Designing a nanobody against a Mor transcription activator family protein

A glutamate sits among aromatic side chains on a helical surface of the target, a Mor transcription activator family protein from Sphingobacteriaceae.

The target sequence is: MPVSKIKSNIEIINELKSTGALKSLVQCGLFPAKVVYHREIYFYVDAKVEAGEKKSHAVREAAIQFNIDERNIYRILKSFSSKFLYIYE

The starting nanobody is: DVQLVESGGGVVQPGGSLRLSCVASGYTLSNSSVGWYRQAPGKEREKVAHIFDDDLTYYADSAKGRFTISRDESKNTVYLQMNSLRPEDTAAYYCRAFNLNTYRTYWGQGTLVTVSS

Predicted complex (target, then binder):
Amino acid sequence: MPVSKIKSNIEIINELKSTGALKSLVQCGLFPAKVVYHREIYFYVDAKVEAGEKKSHAVREAAIQFNIDERNIYRILKSFSSKFLYIYE
Amino acid sequence: DVQLVESGGGVVQPGGSLRLSCVASGYTLSNSSVGWYRQAPGKEREKVAHIFDDDLTYYADSAKGRFTISRDESKNTVYLQMNSLRPEDTAAYYCRAFNLNTYRTYWGQGTLVTVSS
Repeated sequence: MPVSKIKSNIEIINELKSTGALKSLVQCGLFPAKVVYHREIYFYVDAKVEAGEKKSHAVREAAIQFNIDERNIYRILKSFSSKFLYIYE
Repeated sequence: DVQLVESGGGVVQPGGSLRLSCVASGYTLSNSSVGWYRQAPGKEREKVAHIFDDDLTYYADSAKGRFTISRDESKNTVYLQMNSLRPEDTAAYYCRAFNLNTYRTYWGQGTLVTVSS
């Protein structure tokens, strides 16, 4: 039976970053560069929420600091928090 | 006290070149991503180019092939080399740094670029 594990998209992106694969995938055109700076937005918001800030306030601050509207920030957070079943052989 | 200072702006004819510099003080850019943004009169600020902590680069479509972002860690500086300048590149140019250890952002004061015939 294949082994399976549930991972969030942020966990996967962090693994790709730690090995240098994220940079390679962007350079060869398989990943858009925006994934890398969306990861920064995710960490900015997550760090503020972990420090006790309300999520809506952290998102409003991120919109100002990253020059991106709040709707797009919520999409980024939802996308990076999504989980998928991964099968290992 | 952390500061980012842009320089290198000026007036240039179409087709000309400028090199912008963003120098950090009170803060080392080695664990930072740095972006160049611009804002033309009456327009929203837009990202032009970005260099990440691992030196991966990103360019807006309007900048590809003409602009080059680079980092010189020994001078704690990020550059934007702008070639083949066009009147529509006229704007105030700002650098922004994001510290990957503290998750704080910093903005420079801006430098003016005018491309006129």

Every structure and binding outcome here is a computational prediction, not a measurement. Residues are numbered sequentially along each chain, not by an antibody scheme. Each step mutates the best nanobody so far, called the reference, and only improvements are carried forward.

Problem. What does F52V in CDR2 do?

Solution. It is expected to reduce affinity sharply. Binder F52 lies against target V36, Y37 and E40, and with valine no reliable pose emerges. The small branched side chain probably cannot cover the surface that the ring spans.

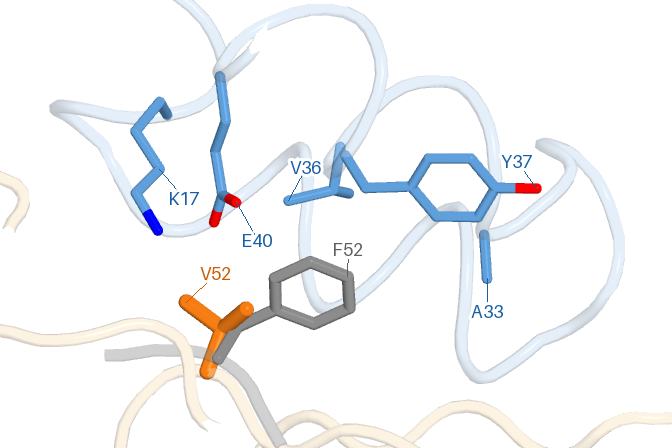
F52V overlaid on the reference pose, with the old side chain gray, the new one orange, and target K17, A33, V36, Y37 and E40 blue. Only one of the repeated predictions is pictured each time, with dashes for its possible hydrogen bonds; only those that persist from model to model count as bonds in the text.

Problem. How do L100Y and T105L in CDR3 fare together?

Solution. The modelled interaction gets stronger, and both enter the reference. Binder L100 only grazes target E40, whereas tyrosine rests against it and forms a hydrogen bond. Binder L105 gives up threonine's hydrogen bond to target Q65 but still contacts Y44, Q65 and F66. The new bond, a greasier side chain beside the target's rings, or both may be responsible.

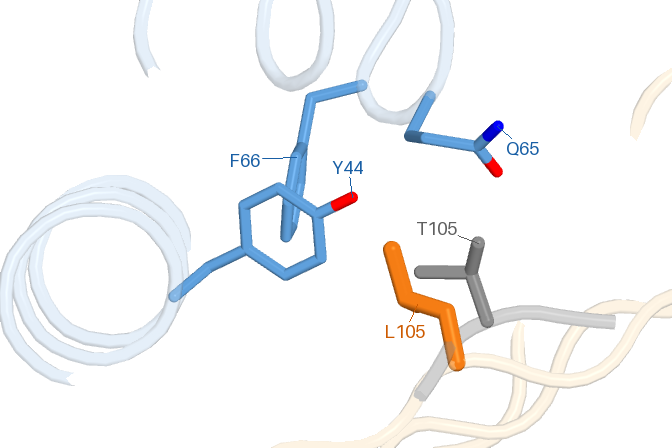
T105L beside target Y44, Q65 and F66.

Problem. What follows from Y58R in CDR2?

Solution. This mutation is expected to enhance affinity and is kept. Tyrosine contacts target A33, while the long, flexible arginine also reaches target Y37. That reach may outweigh the loss of a hydrogen bond between the binder's own framework Y37 and target Y37.

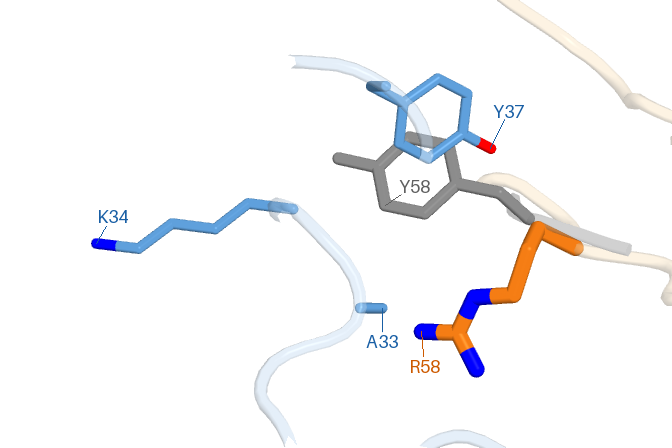
Y58R near target A33, K34 and Y37.

Problem. What happens with L105D in CDR3?

Solution. The modelled interaction gets much weaker. Leucine sits against target Y44, Q65 and F66, but the aspartate variant cannot be placed with confidence. Burying a charge against this largely aromatic patch probably costs too much.

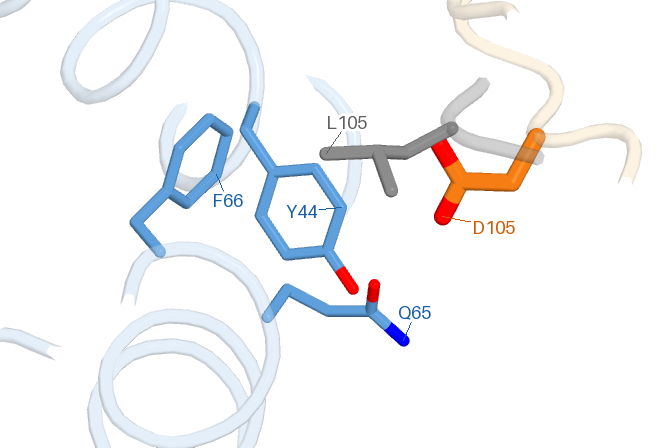
L105D with target Y44, Q65 and F66.

Problem. What comes of pairing L56E in CDR2 with Y103W in CDR3?

Solution. Predicted affinity falls steeply, and the pose becomes uncertain. Binder L56 normally meets target K23, V26, Q27 and V36, and binder Y103 meets target F43 and A47. Charge on a partly hydrophobic patch or an oversized ring could each be the cause.

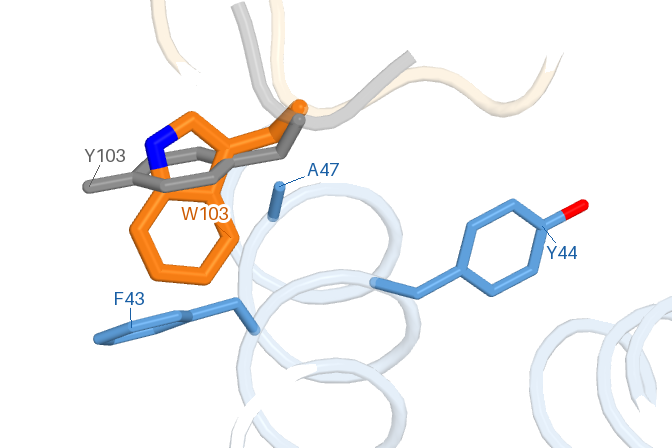
Y103W overlaid on the reference pose, near target F43, Y44 and A47.

Problem. How does the design respond to D55K in CDR2 and F98Y in CDR3?

Solution. The pair is expected to reduce affinity greatly. Binder D55 only brushes target K23, while binder F98 contacts target E40, Y44 and F66. The variant has no dependable pose, leaving open whether the reversed charge or the added hydroxyl matters more.

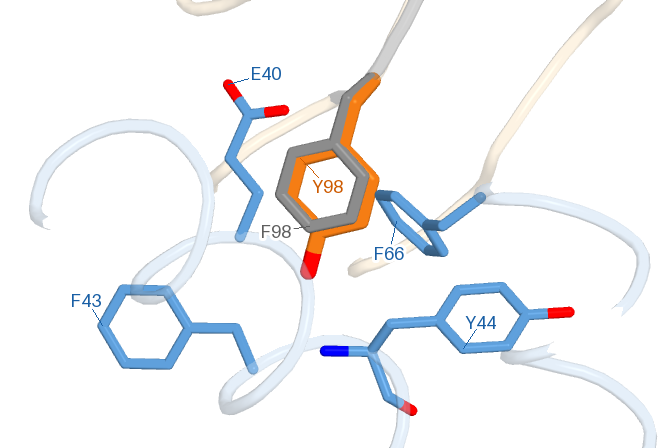
F98Y overlaid on the reference pose, among target E40, F43, Y44 and F66.

Problem. What do D55G and R58D in CDR2 do?

Solution. They strengthen the modelled interaction, and both are carried forward. Binder D58 leaves target A33 but hydrogen-bonds to target Y37, as framework K47 now does too. Glycine, like the aspartate before it, hardly meets target K23, and binder L56 loses target V36. The new bonds plausibly explain the gain, though neither mutation is tested alone.

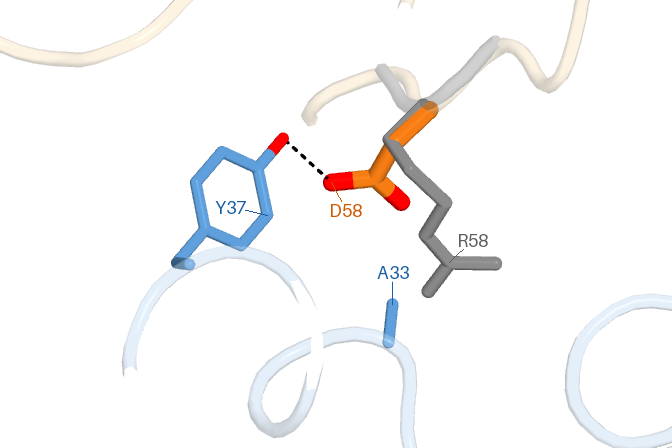
R58D beside target A33 and Y37.

Problem. What is the effect of D53A in CDR2 with Y103H in CDR3?

Solution. The modelled interaction gets weaker. Alanine removes the salt bridge from binder D53 to target K17, while histidine retains tyrosine's contacts with target F43 and A47. Framework W107 gains a hydrogen bond to the backbone of target Q65. The lost charge pair is the likelier cause, though it is not isolated.

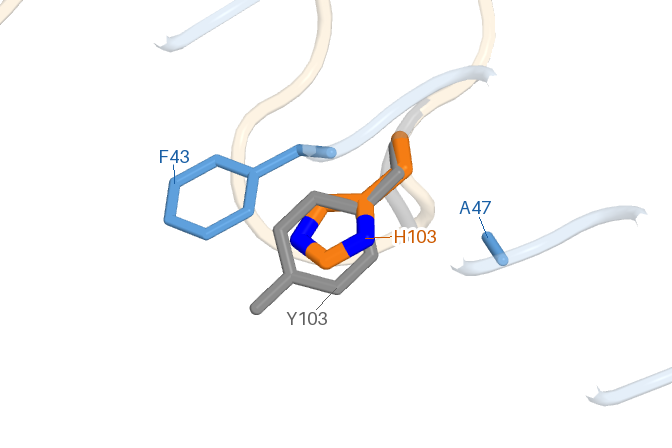
Y103H next to target F43 and A47.

Problem. How do F98L and L105V in CDR3 compare with the reference?

Solution. Predicted affinity is about the same, so the reference stands. Both side chains shrink, with position 98 losing target Y44 and position 105 losing target F66. Binder R96 trades its salt bridge with target E40 for contacts with Q65 and F66. Binder F52 gains target E40, and binder Y103 loses target A47. Gains and losses appear to cancel.

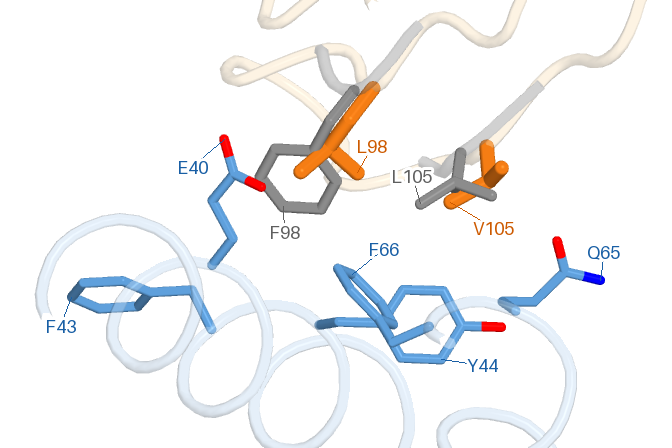
F98L and L105V with target E40, F43, Y44, Q65 and F66.

Problem. What about F98H and Y100W in CDR3?

Solution. Together they are expected to reduce affinity. Histidine keeps target E40 but loses Y44 and F66. Tryptophan reaches target F43 but lacks tyrosine's hydrogen bond to E40. That missing bond may contribute, and new contacts from binder F52 and R96 apparently do not compensate.

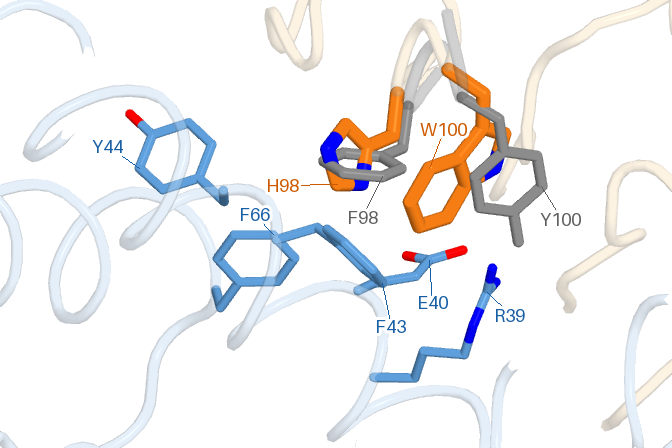
F98H and Y100W among target R39, E40, F43, Y44 and F66.

Problem. What does H50F in CDR2 do?

Solution. The modelled interaction is essentially unchanged, and histidine stays. Either ring rests against target Y37, which suggests that histidine's polar atoms add little here.

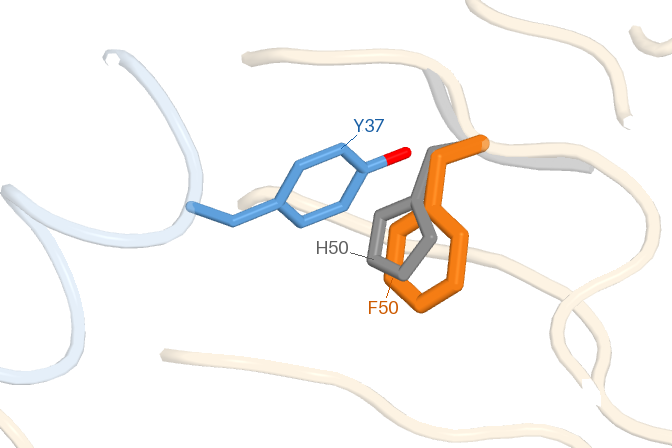
H50F beside target Y37.

Problem. How do F52M and D53W in CDR2 fare?

Solution. A large drop in affinity is predicted, with no trustworthy pose. The pair removes both the ring lying on target V36 and Y37 and the acid paired with target K17. Either loss could matter, consistent with earlier steps at these positions.

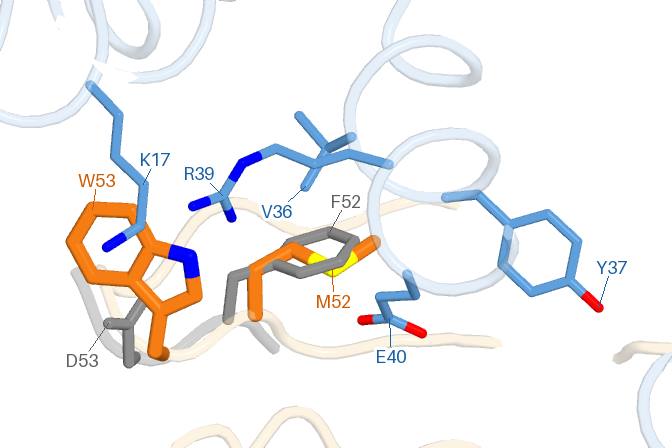
F52M and D53W near target K17, V36, Y37, R39 and E40.

Problem. What does F98L in CDR3 do alone?

Solution. It is expected to enhance affinity and joins the reference. Leucine keeps target E40 while giving up Y44 and F66. Binder F52 now reaches target E40, binder Y100 reaches target K17, and binder Y103 exchanges contact with target A47 for a hydrogen bond to R39. A smaller side chain may let its neighbours settle better. The comparison also suggests that L105V offsets this benefit in the earlier pair.

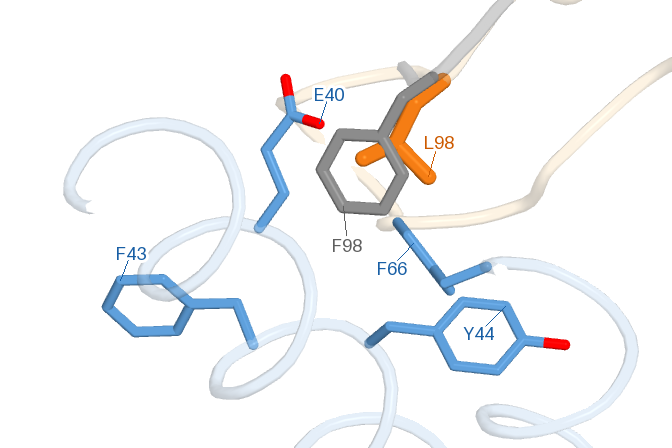
F98L among target E40, F43, Y44 and F66.

Problem. What follows from S33H in CDR1 and Y103R in CDR3?

Solution. The modelled interaction gets far weaker, and no convincing pose is found. In the reference, binder S33 hydrogen-bonds to target E40, while binder Y103 bonds to target R39 and leans on F43. Histidine may crowd the serine's space, and arginine may repel target R39.

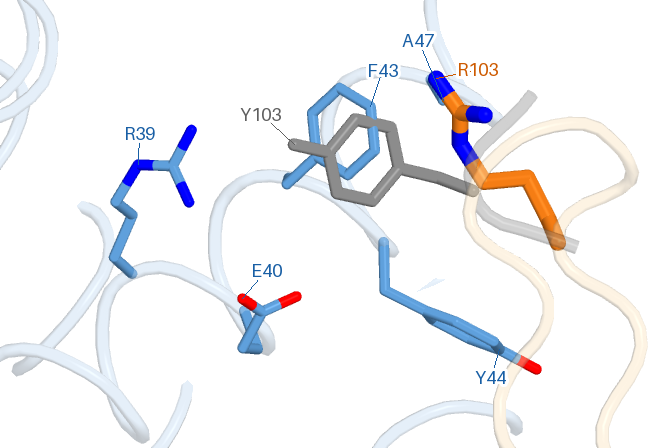
Y103R near target R39, E40, F43, Y44 and A47.

Problem. What happens when those positions take S33R and Y103D?

Solution. This pair is expected to reduce affinity severely. The charges look complementary to target E40 and R39, yet the binder finds no reliable placement. Charge matching probably cannot replace the fit of a small hydroxyl and an aromatic ring.

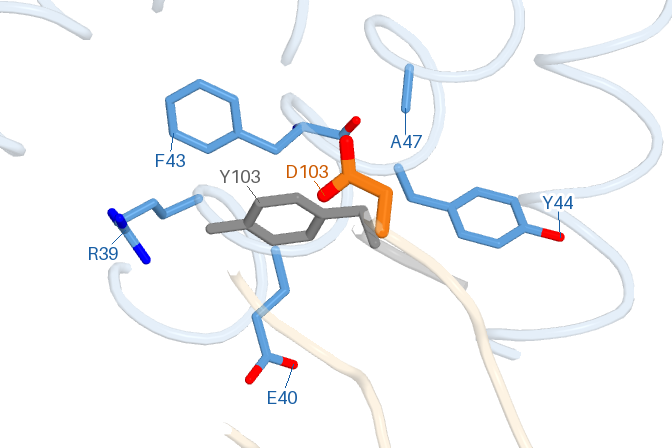
Y103D overlaid on the reference pose, near target R39, E40, F43, Y44 and A47.

Problem. How do G55Y and L56D in CDR2 affect the design?

Solution. Computed binding weakens greatly. Binder L56 covers target K23, V26 and Q27, and the glycine skims K23, but neither replacement holds a lasting contact. Binder D54 also loses its salt bridge to target K17, and binder F52 loses target E40, suggesting that the disturbance spreads along the loop.

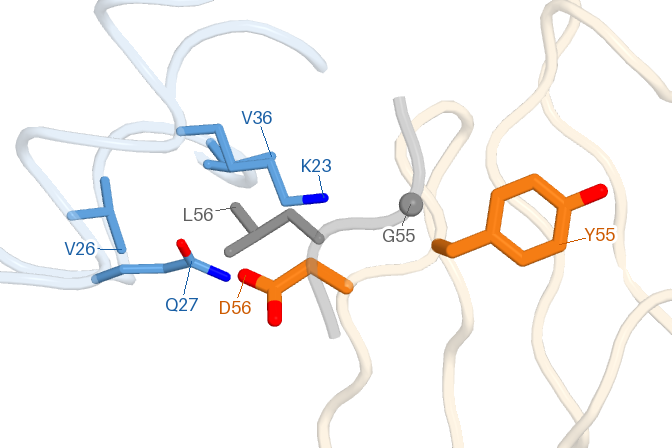
G55Y and L56D with target K23, V26, Q27 and V36.

Problem. What comes of D58F in CDR2 with L105V in CDR3?

Solution. The modelled interaction gets much weaker. Phenylalanine merely grazes target A33, and the hydrogen bonds from binder D58 and K47 to target Y37 disappear. Valine loses target F66, and binder Y103 gains target Y44 but loses its bond to R39. Both mutations may contribute.

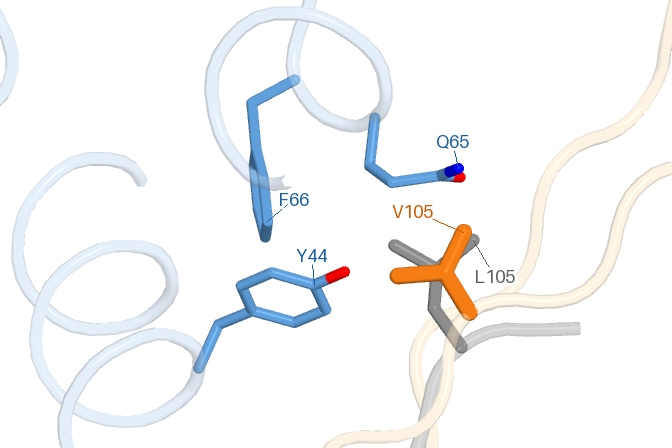
L105V beside target Y44, Q65 and F66.

Problem. What does L98N in CDR3 do?

Solution. Expected affinity holds roughly level, so leucine stays. Asparagine replaces packing against target E40 with a hydrogen bond to it, while binder F52 loses its contact with that glutamate. The exchange appears to be about even.

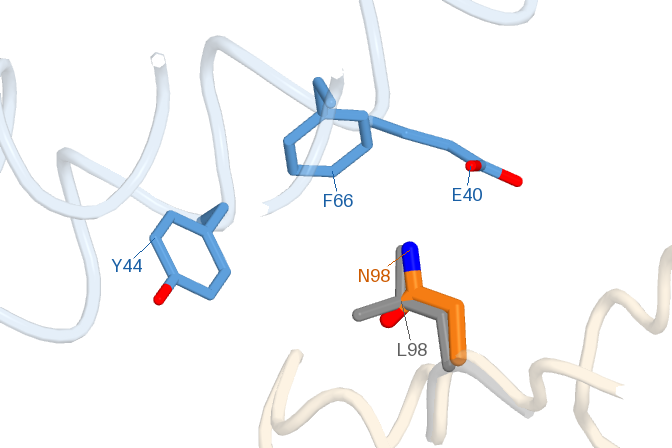
L98N with target E40, Y44 and F66.

The best design carries D55G, Y58D, F98L, L100Y and T105L. Its interface is confidently modelled, and it is predicted to bind far more strongly than the starting nanobody.

Its sequence is: DVQLVESGGGVVQPGGSLRLSCVASGYTLSNSSVGWYRQAPGKEREKVAHIFDDGLTDYADSAKGRFTISRDESKNTVYLQMNSLRPEDTAAYYCRALNYNTYRLYWGQGTLVTVSS

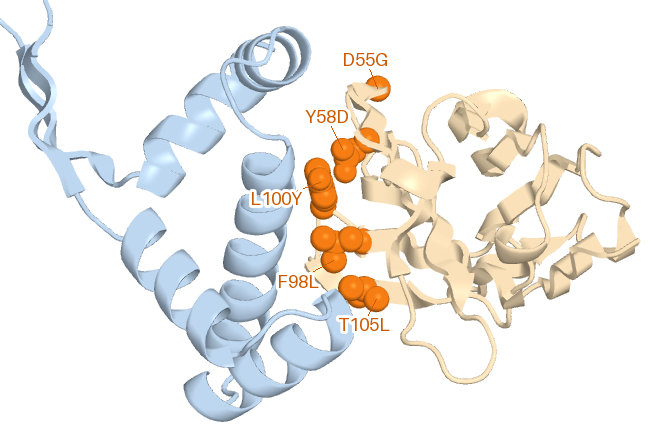
The final complex, with the target pale blue, the binder pale orange and the side chains that differ from the start shown as orange spheres.

The predictions favor a binder that surrounds target E40 with hydrogen bonds from S33 and Y100 and a salt bridge from R96. Beside them, position 98 does best with a mid-sized, nonaromatic side chain, either leucine or asparagine. Target Y37 is best served by rings at binder positions 50 and 52 and hydrogen bonds from binder K47 and D58. Target K17 pairs with the binder's acidic D53 and D54.

Around these, the models prefer binder L56 against target K23, V26 and Q27, binder Y103 against target R39 and F43, and binder L105 against target Y44, Q65 and F66. They argue most directly against shrinking binder F52 to valine or putting aspartate at 105. Paired mutations suggest, less certainly, avoiding acids at binder position 56, bulky residues at 33, charges at 103, phenylalanine at 58 and loss of the acid at 53.